# Editing a helical minibinder against TusC

Target, the sulfurtransferase complex subunit TusC from Pseudoalteromonas: MTKVLVITEHAPYHLSSLKDALDMALIFAAVDAEVAWLFVGQSIHSLRKNQNPRILGMKDVFKSMKTLDIYDVDQLYVSQQCLEASGLTADCLVLEVKVLSSDEQSTLINSFEKVVTL

Starting binder, 65 residues: MIKLAKKRKSDLTDEQSEKLEKMLVPVKKRIEYILDNSSDEEIEEKLKEYLKTKEAKDFMKLLFN

Co-folded model of the target and the binder:
Amino acid sequence: MTKVLVITEHAPYHLSSLKDALDMALIFAAVDAEVAWLFVGQSIHSLRKNQNPRILGMKDVFKSMKTLDIYDVDQLYVSQQCLEASGLTADCLVLEVKVLSSDEQSTLINSFEKVVTL
Amino acid sequence: MIKLAKKRKSDLTDEQSEKLEKMLVPVKKRIEYILDNSSDEEIEEKLKEYLKTKEAKDFMKLLFN
Repeated sequence: MTKVLVITEHAPYHLSSLKDALDMALIFAAVDAEVAWLFVGQSIHSLRKNQNPRILGMKDVFKSMKTLDIYDVDQLYVSQQCLEASGLTADCLVLEVKVLSSDEQSTLINSFEKVVTL
Repeated sequence: MIKLAKKRKSDLTDEQSEKLEKMLVPVKKRIEYILDNSSDEEIEEKLKEYLKTKEAKDFMKLLFN
């Protein structure tokens, strides 16, 4: 059984990379690979609670992220440094994610056999 | 075998569930082949290309409906 880490870096609005990352995470789970997803950089905004909910593309993404829970994709991580740089805390996010320090991120990355960055 | 621990009965019919399991066999073989035979740099492109195929699209559509 292969262990695959998905890392996303880009903002959600104009890039297909978030959709591609979601599809990869779900298809890996469907074939019984161990999958984790680490959000860094501007991709942390994909997880924000939407106080202005009428960004149409973001609604489709949020529906898809709820599917992660249905298929037991629960290894979801965010960079502490990126949250702090953006002025966000974990309670600003729509999903239950684990906040990782820089050292914890290095440990996570080293524990996975395959790393796909989008 | 697909893990359906949180799947609810209303999500898939018995017919849809049987179809999904038949589609999983070639999908799993292809995904495992890509993972086993590709460097980390190659995996992203190969997976993106595979996810565009009809086989993968049909599987993903049924999986999420």

The site on TusC centred on a helix presenting Asp20, Asp23, Met24, Ile27, Phe28 and Val31. The strand from Lys114 to Leu118 bordered one side, and Tyr71 and Asp72 the other. The binder covered this surface mainly with its second, third and fourth helices. All structures and binding outcomes here came from computation, and none was measured. Each round edited the best design so far, the incumbent, and was judged against it.

## Round 1: M60E

With M60E, the binder was predicted to hold the target less firmly. Met60, in helix 4, had rested on the target's Asp23 and Ile27. Glutamate gave up that packing and put a negative charge near Asp23, so repulsion and lost hydrophobic cover probably both counted. The starting design stayed.

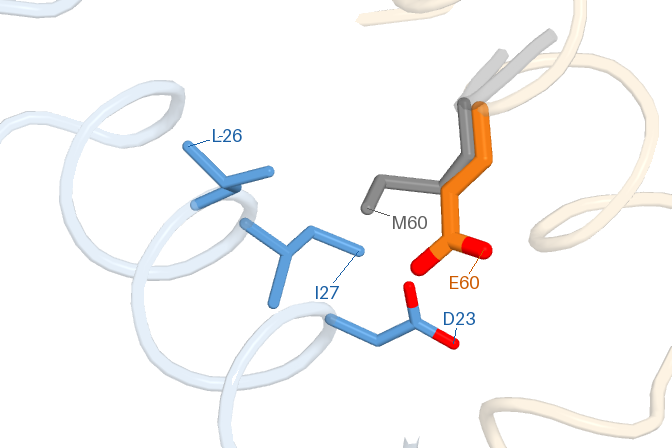
M60E beside target Asp23, Leu26 and Ile27, with the old side chain gray, the new one orange and target residues blue. Throughout, dashed lines are the polar contacts of just the one model drawn; only those that persist from model to model count as bonds in the text.

## Round 2: A5F/K28H/K48N

The A5F/K28H/K48N variant was modelled to bind far worse and was dropped. Lys48, in helix 3, had formed a salt bridge with target Asp20, whereas the short, neutral asparagine only grazed Asp20 and Met24. His28 kept the lysine's contact with target Val31, and position 5 made no lasting contact either way. The lost charge pair was a plausible cause, but the pose also shifted, and no edit was isolated.

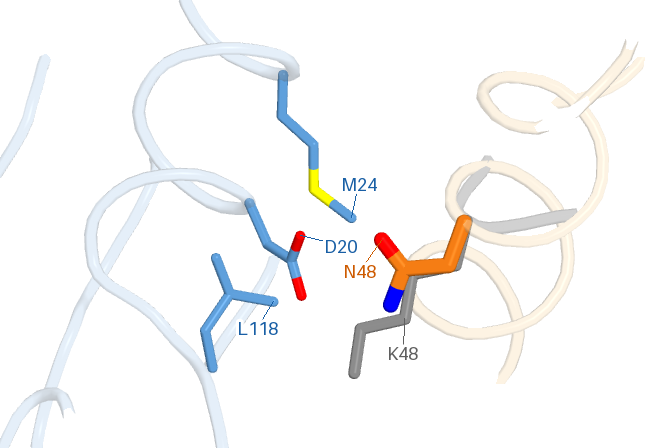
K48N with target Asp20, Met24 and Leu118.

## Round 3: L47M

Where L47M was made, predicted affinity climbed, and this variant became the incumbent. Both side chains reached from helix 3 to the target's Met24 and Phe28. The partners were unchanged, so I suspect the unbranched, flexible methionine simply fitted them better. Elsewhere, binder Lys3 gained a salt bridge to target Asp72.

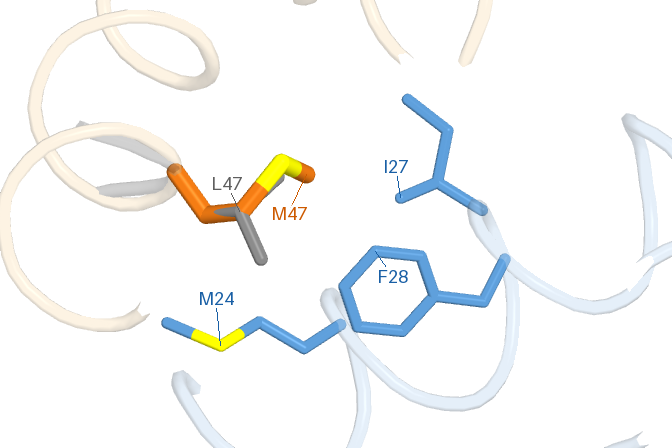
L47M with target Met24, Ile27 and Phe28.

## Round 4: K3R

The binder bearing K3R was expected to stick about as well as the incumbent, and was not kept. Arginine preserved the salt bridge from helix 1 to target Asp72, though not the lysine's packing against it. Either positive side chain seemed to serve.

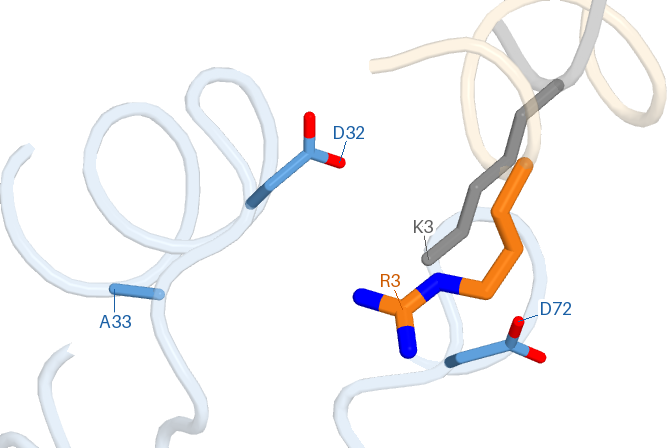
K3R with target Asp32, Ala33 and Asp72.

## Round 5: M47W

The M47W variant was predicted to show weaker binding, so methionine stayed. Tryptophan still met target Met24 and Phe28, and added Ile27 and a hydrogen bond to the Asp20 backbone. But the surrounding contacts rearranged: binder Val27 moved from target Ile27 to Val31, and binder Lys3 and Lys28 lost their salt bridges to Asp72 and Asp32. The large ring probably made room for itself at its neighbours' expense.

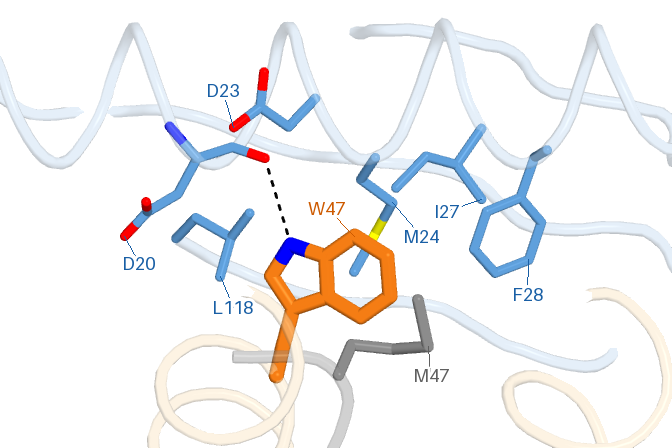
M47W with target Asp20, Met24, Ile27 and Phe28.

## Round 6: F59L/L63K/F64L

Taken together, F59L/L63K/F64L appeared to disfavor binding in the model, and the set was discarded. In helix 4, Phe59 had covered target Ile27 and Ala30, and Phe64 had lain against Leu26. The smaller leucines only brushed Ile27 and Ser64, respectively. Lys63 kept the backbone hydrogen bond and packing with target Tyr71 and also reached Leu26. That pointed to the missing rings, although these edits were not separated.

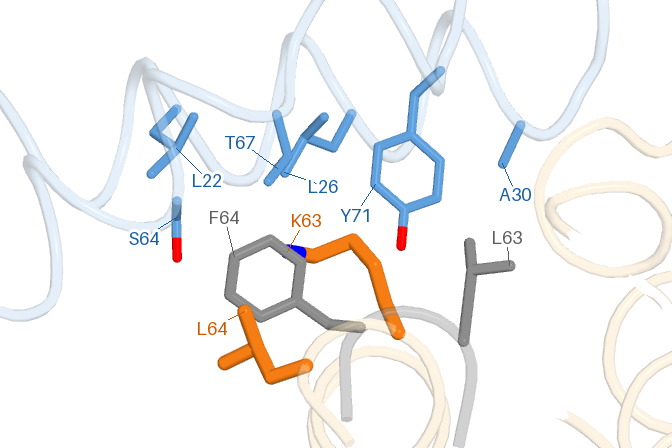
L63K and F64L with target Leu26, Ser64 and Tyr71.

## Round 7: V27N

With V27N, the modelled binder held the target about as firmly, and valine was retained. Binder Val27, in helix 2, had touched target Ile27, while asparagine found no regular partner. Binder Tyr50 moved onto Ile27, which may have compensated.

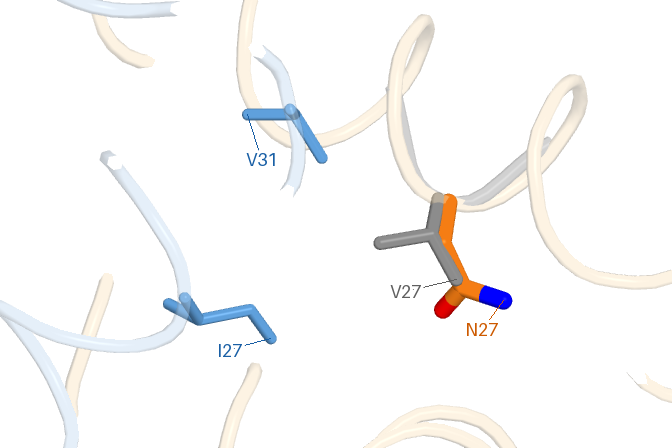
V27N with target Ile27 and Val31.

## Round 8: K28R/D40Y/I43E

The K28R/D40Y/I43E variant was computed to bind far worse and was set aside. Ile43, in helix 3, had packed against target Lys114 and Val116, but glutamate hardly reached the strand. Tyr40 exchanged the aspartate's hydrogen bond to the Val115 backbone for one to Thr117. Arg28 kept target Val31 but lost the Asp32 salt bridge. Binder Ser38 also lost its backbone bond to Lys114, and Leu35 left Thr2 and Val4. The grip along the strand had apparently loosened, though no single edit could be blamed.

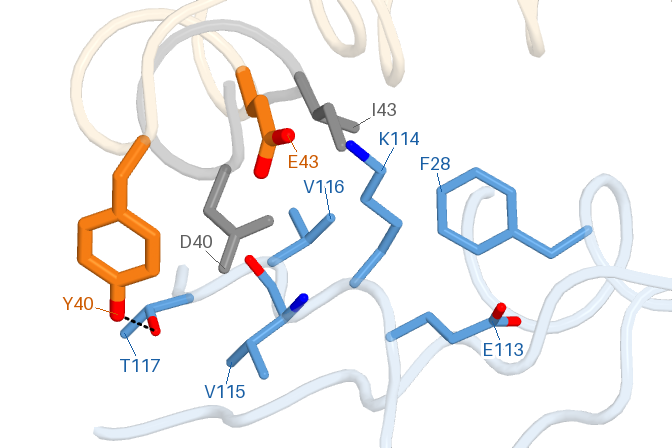
D40Y and I43E with target Lys114, Val115, Val116 and Thr117.

## Round 9: K7Q/F59W

Where K7Q/F59W was made, predicted affinity slipped, and the incumbent stood. Lys7, in helix 1, had lain against target Ile70 and Tyr71, and glutamine let go of both. Binder Lys3 and Leu4 also lost their holds on Asp72 and Ala30. Trp59 met the same target Ile27 and Ala30 as phenylalanine had. The visible losses were thus in helix 1, but the bulkier ring could have contributed.

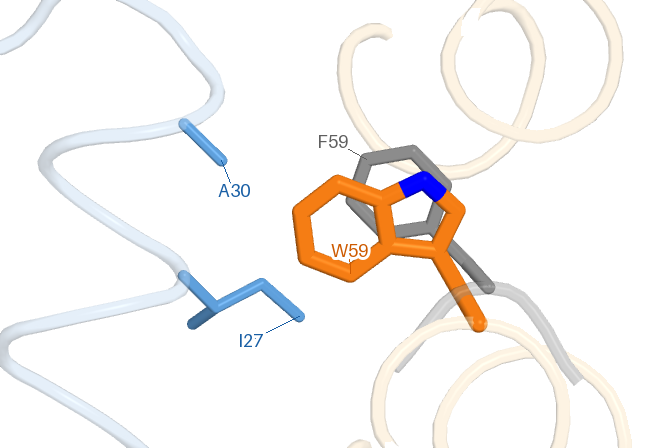
F59W with target Ile27 and Ala30.

## Round 10: K7R/K48R

The binder bearing K7R/K48R was expected to stick about as well as the incumbent, which stayed. Arg7 traded packing on target Ile70 and Tyr71 for a salt bridge to Asp72. Arg48 formed one with target Asp20, which the incumbent's lysine had only leaned against. These added charge pairs brought no clear benefit, perhaps because exposed charges are already well satisfied by water.

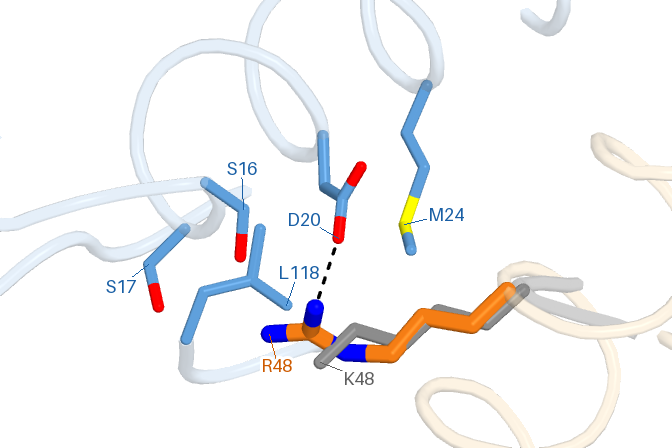
K48R with target Ser17, Asp20 and Met24.

## Round 11: E44Y/L63M

The E44Y/L63M variant was predicted to show stronger binding and became the incumbent. Glu44, in helix 3, had touched only target Leu118. Tyrosine kept that contact, spread across Met24 and Asp20, and hydrogen-bonded to Asp20. A ring tipped with a hydroxyl suits such a mixed surface. Met63, by contrast, only skimmed target Ala30 and Tyr71 and lost the backbone bond to Tyr71. The salt bridges from binder Lys3 and Lys28 went too. Tyr44 was the likelier source of the gain, but was never tested alone.

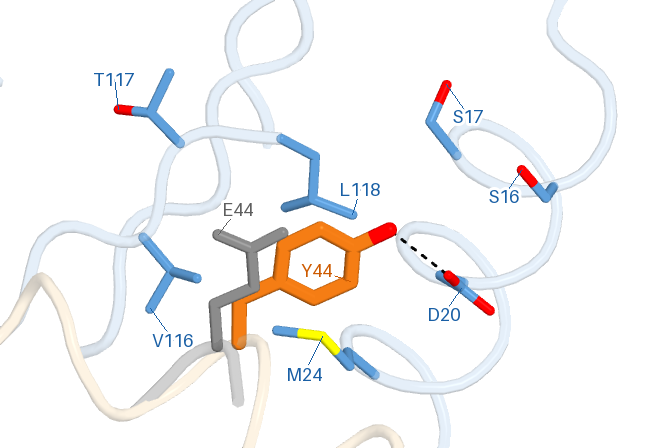
E44Y with target Asp20, Met24 and Leu118.

## Round 12: L35W

Taken on its own, L35W appeared binding-neutral in the model, and leucine stayed. At the end of helix 2, tryptophan kept the leucine's contacts with target Thr2, Val4 and Phe28 and its backbone bond to Lys114, while adding Val31 and Ala33. Binder Leu4, however, came away from target Ala29, Ala30 and Asp72, possibly cancelling the benefit.

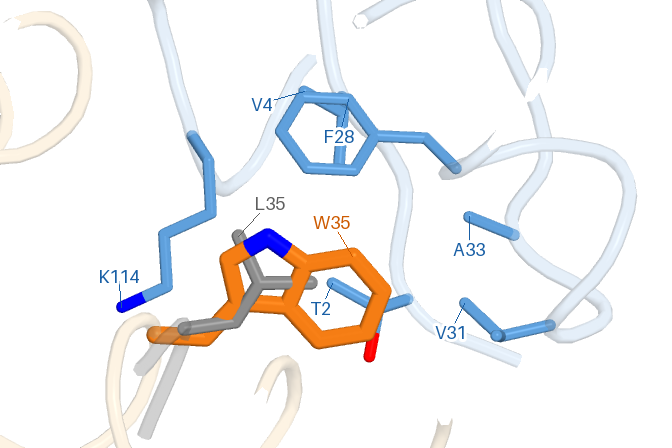
L35W with target Thr2, Val4, Phe28, Val31 and Ala33.

## Round 13: I31F/Y44N

With I31F/Y44N, the binder was predicted to hold the target far less firmly, and neither edit was kept. Ile31, in helix 2, had nestled among target Ile27, Phe28 and Val31. Phenylalanine lost Ile27 and reached Ala33 instead. Asn44 kept target Leu118 and bonded to the Thr117 backbone, but gave up Asp20 and Met24. Either loss on the target's central helix could have been costly.

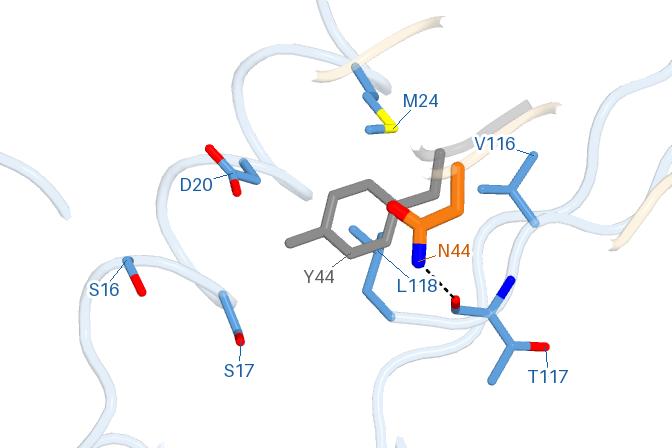
Y44N with target Asp20, Met24, Thr117 and Leu118.

## Round 14: D36Q

The D36Q variant was modelled to bind about equally and was not adopted. Asp36, in helix 2, had only grazed target Thr2, and glutamine had no consistent partner. At this fringe, removing a charge seemed to matter little.

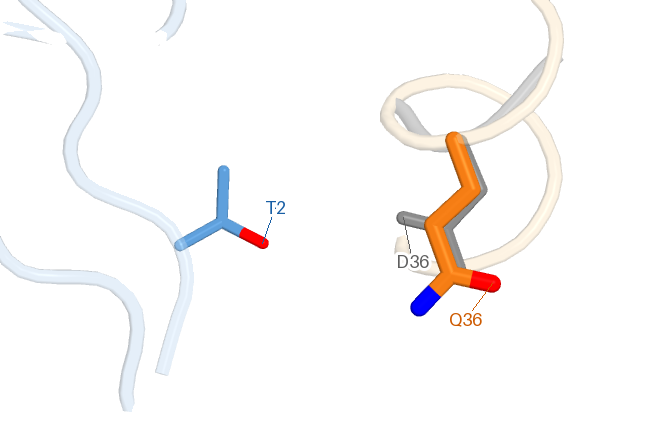
D36Q with target Thr2.

## Round 15: A5V/D14P/K48R

Where A5V/D14P/K48R was made, predicted affinity climbed, and the variant became the incumbent. Val5, in helix 1, lightly touched target Ala30, where alanine had made no lasting contact. Position 14 stayed off the target, and Arg48 rested on target Asp20 as lysine had. Elsewhere, binder Ile2 gained Val31 and Asp32, and Lys28 bonded to the Val31 backbone. The edited residues' own contacts explained little. Proline may have steadied the start of helix 2, but that was conjecture.

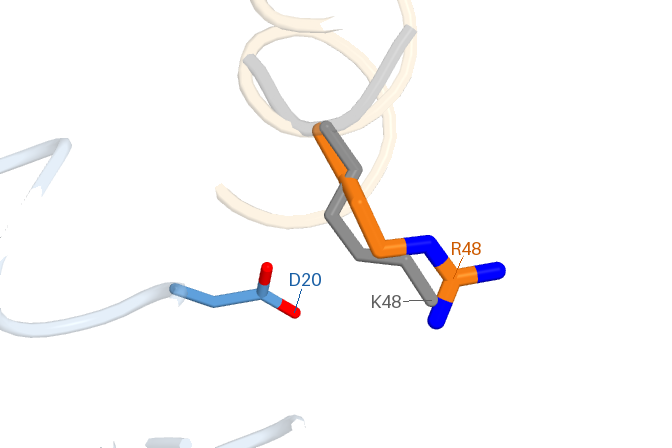
K48R with target Asp20.

## Round 16: I31R/L35R/R48K

The binder bearing I31R/L35R/R48K was expected to stick far worse, so the incumbent remained. No reliable bound arrangement emerged, leaving no new contacts to read. Ile31 and Leu35 had covered the hydrophobic patch around target Phe28, where arginines would be costly to bury. They were likelier culprits than Lys48, which earlier incumbents had carried opposite target Asp20.

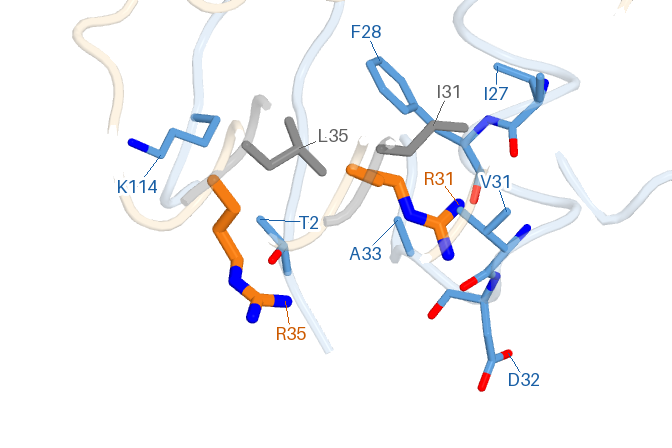
I31R and L35R, laid onto the earlier design's pose, with target Thr2, Ile27, Phe28 and Val31.

## The resulting design

The best design came from round 15: MIKLVKKRKSDLTPEQSEKLEKMLVPVKKRIEYILDNSSDEEIYEKMREYLKTKEAKDFMKLMFN

It carried A5V/D14P/E44Y/L47M/K48R/L63M. Its predicted binding was far better than the starting design's, and its interface was modelled with confidence.

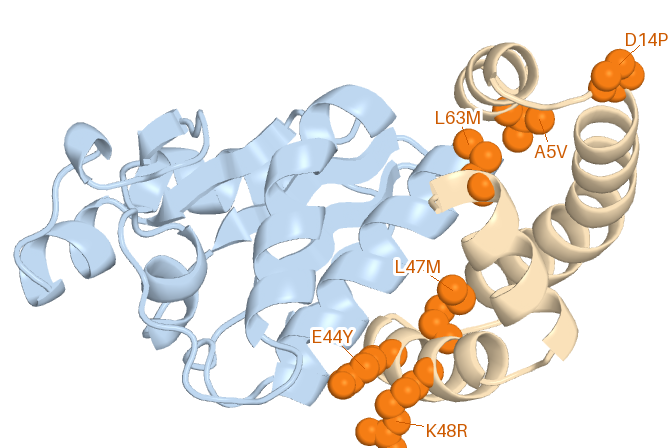
The whole final complex, with the target pale blue, the binder pale orange and side chains that differ from the start as orange spheres.

## What TusC wants from a binder

The predictions favored well-fitted hydrophobic cover over the target's Met24, Ile27, Phe28 and Val31. On the binder, that meant isoleucine at 31, leucine or tryptophan at 35, and methionine at 47, where it outdid both leucine and tryptophan. Met60, Phe59 and Phe64 extended the cover toward the target's Leu26 and Tyr71.

Along the target's strand, the favored designs kept binder Ile43 against Val116, with Ser38 and Asp40 bonding to its backbone. They had tyrosine at 44, spanning target Asp20, Met24 and Leu118, and lysine or arginine at 7 and 48, near target Asp72 and Asp20. Several of these preferences rested on combined edits. Binder positions 3, 27 and 36 tolerated the substitutions tried.

The models argued against an acid beside target Asp23, excess bulk at binder position 47 and, less directly, charges at 31, 35 or 43 and smaller side chains at 44, 59 or 64. Extra contacts or salt bridges alone did not reliably improve predicted binding.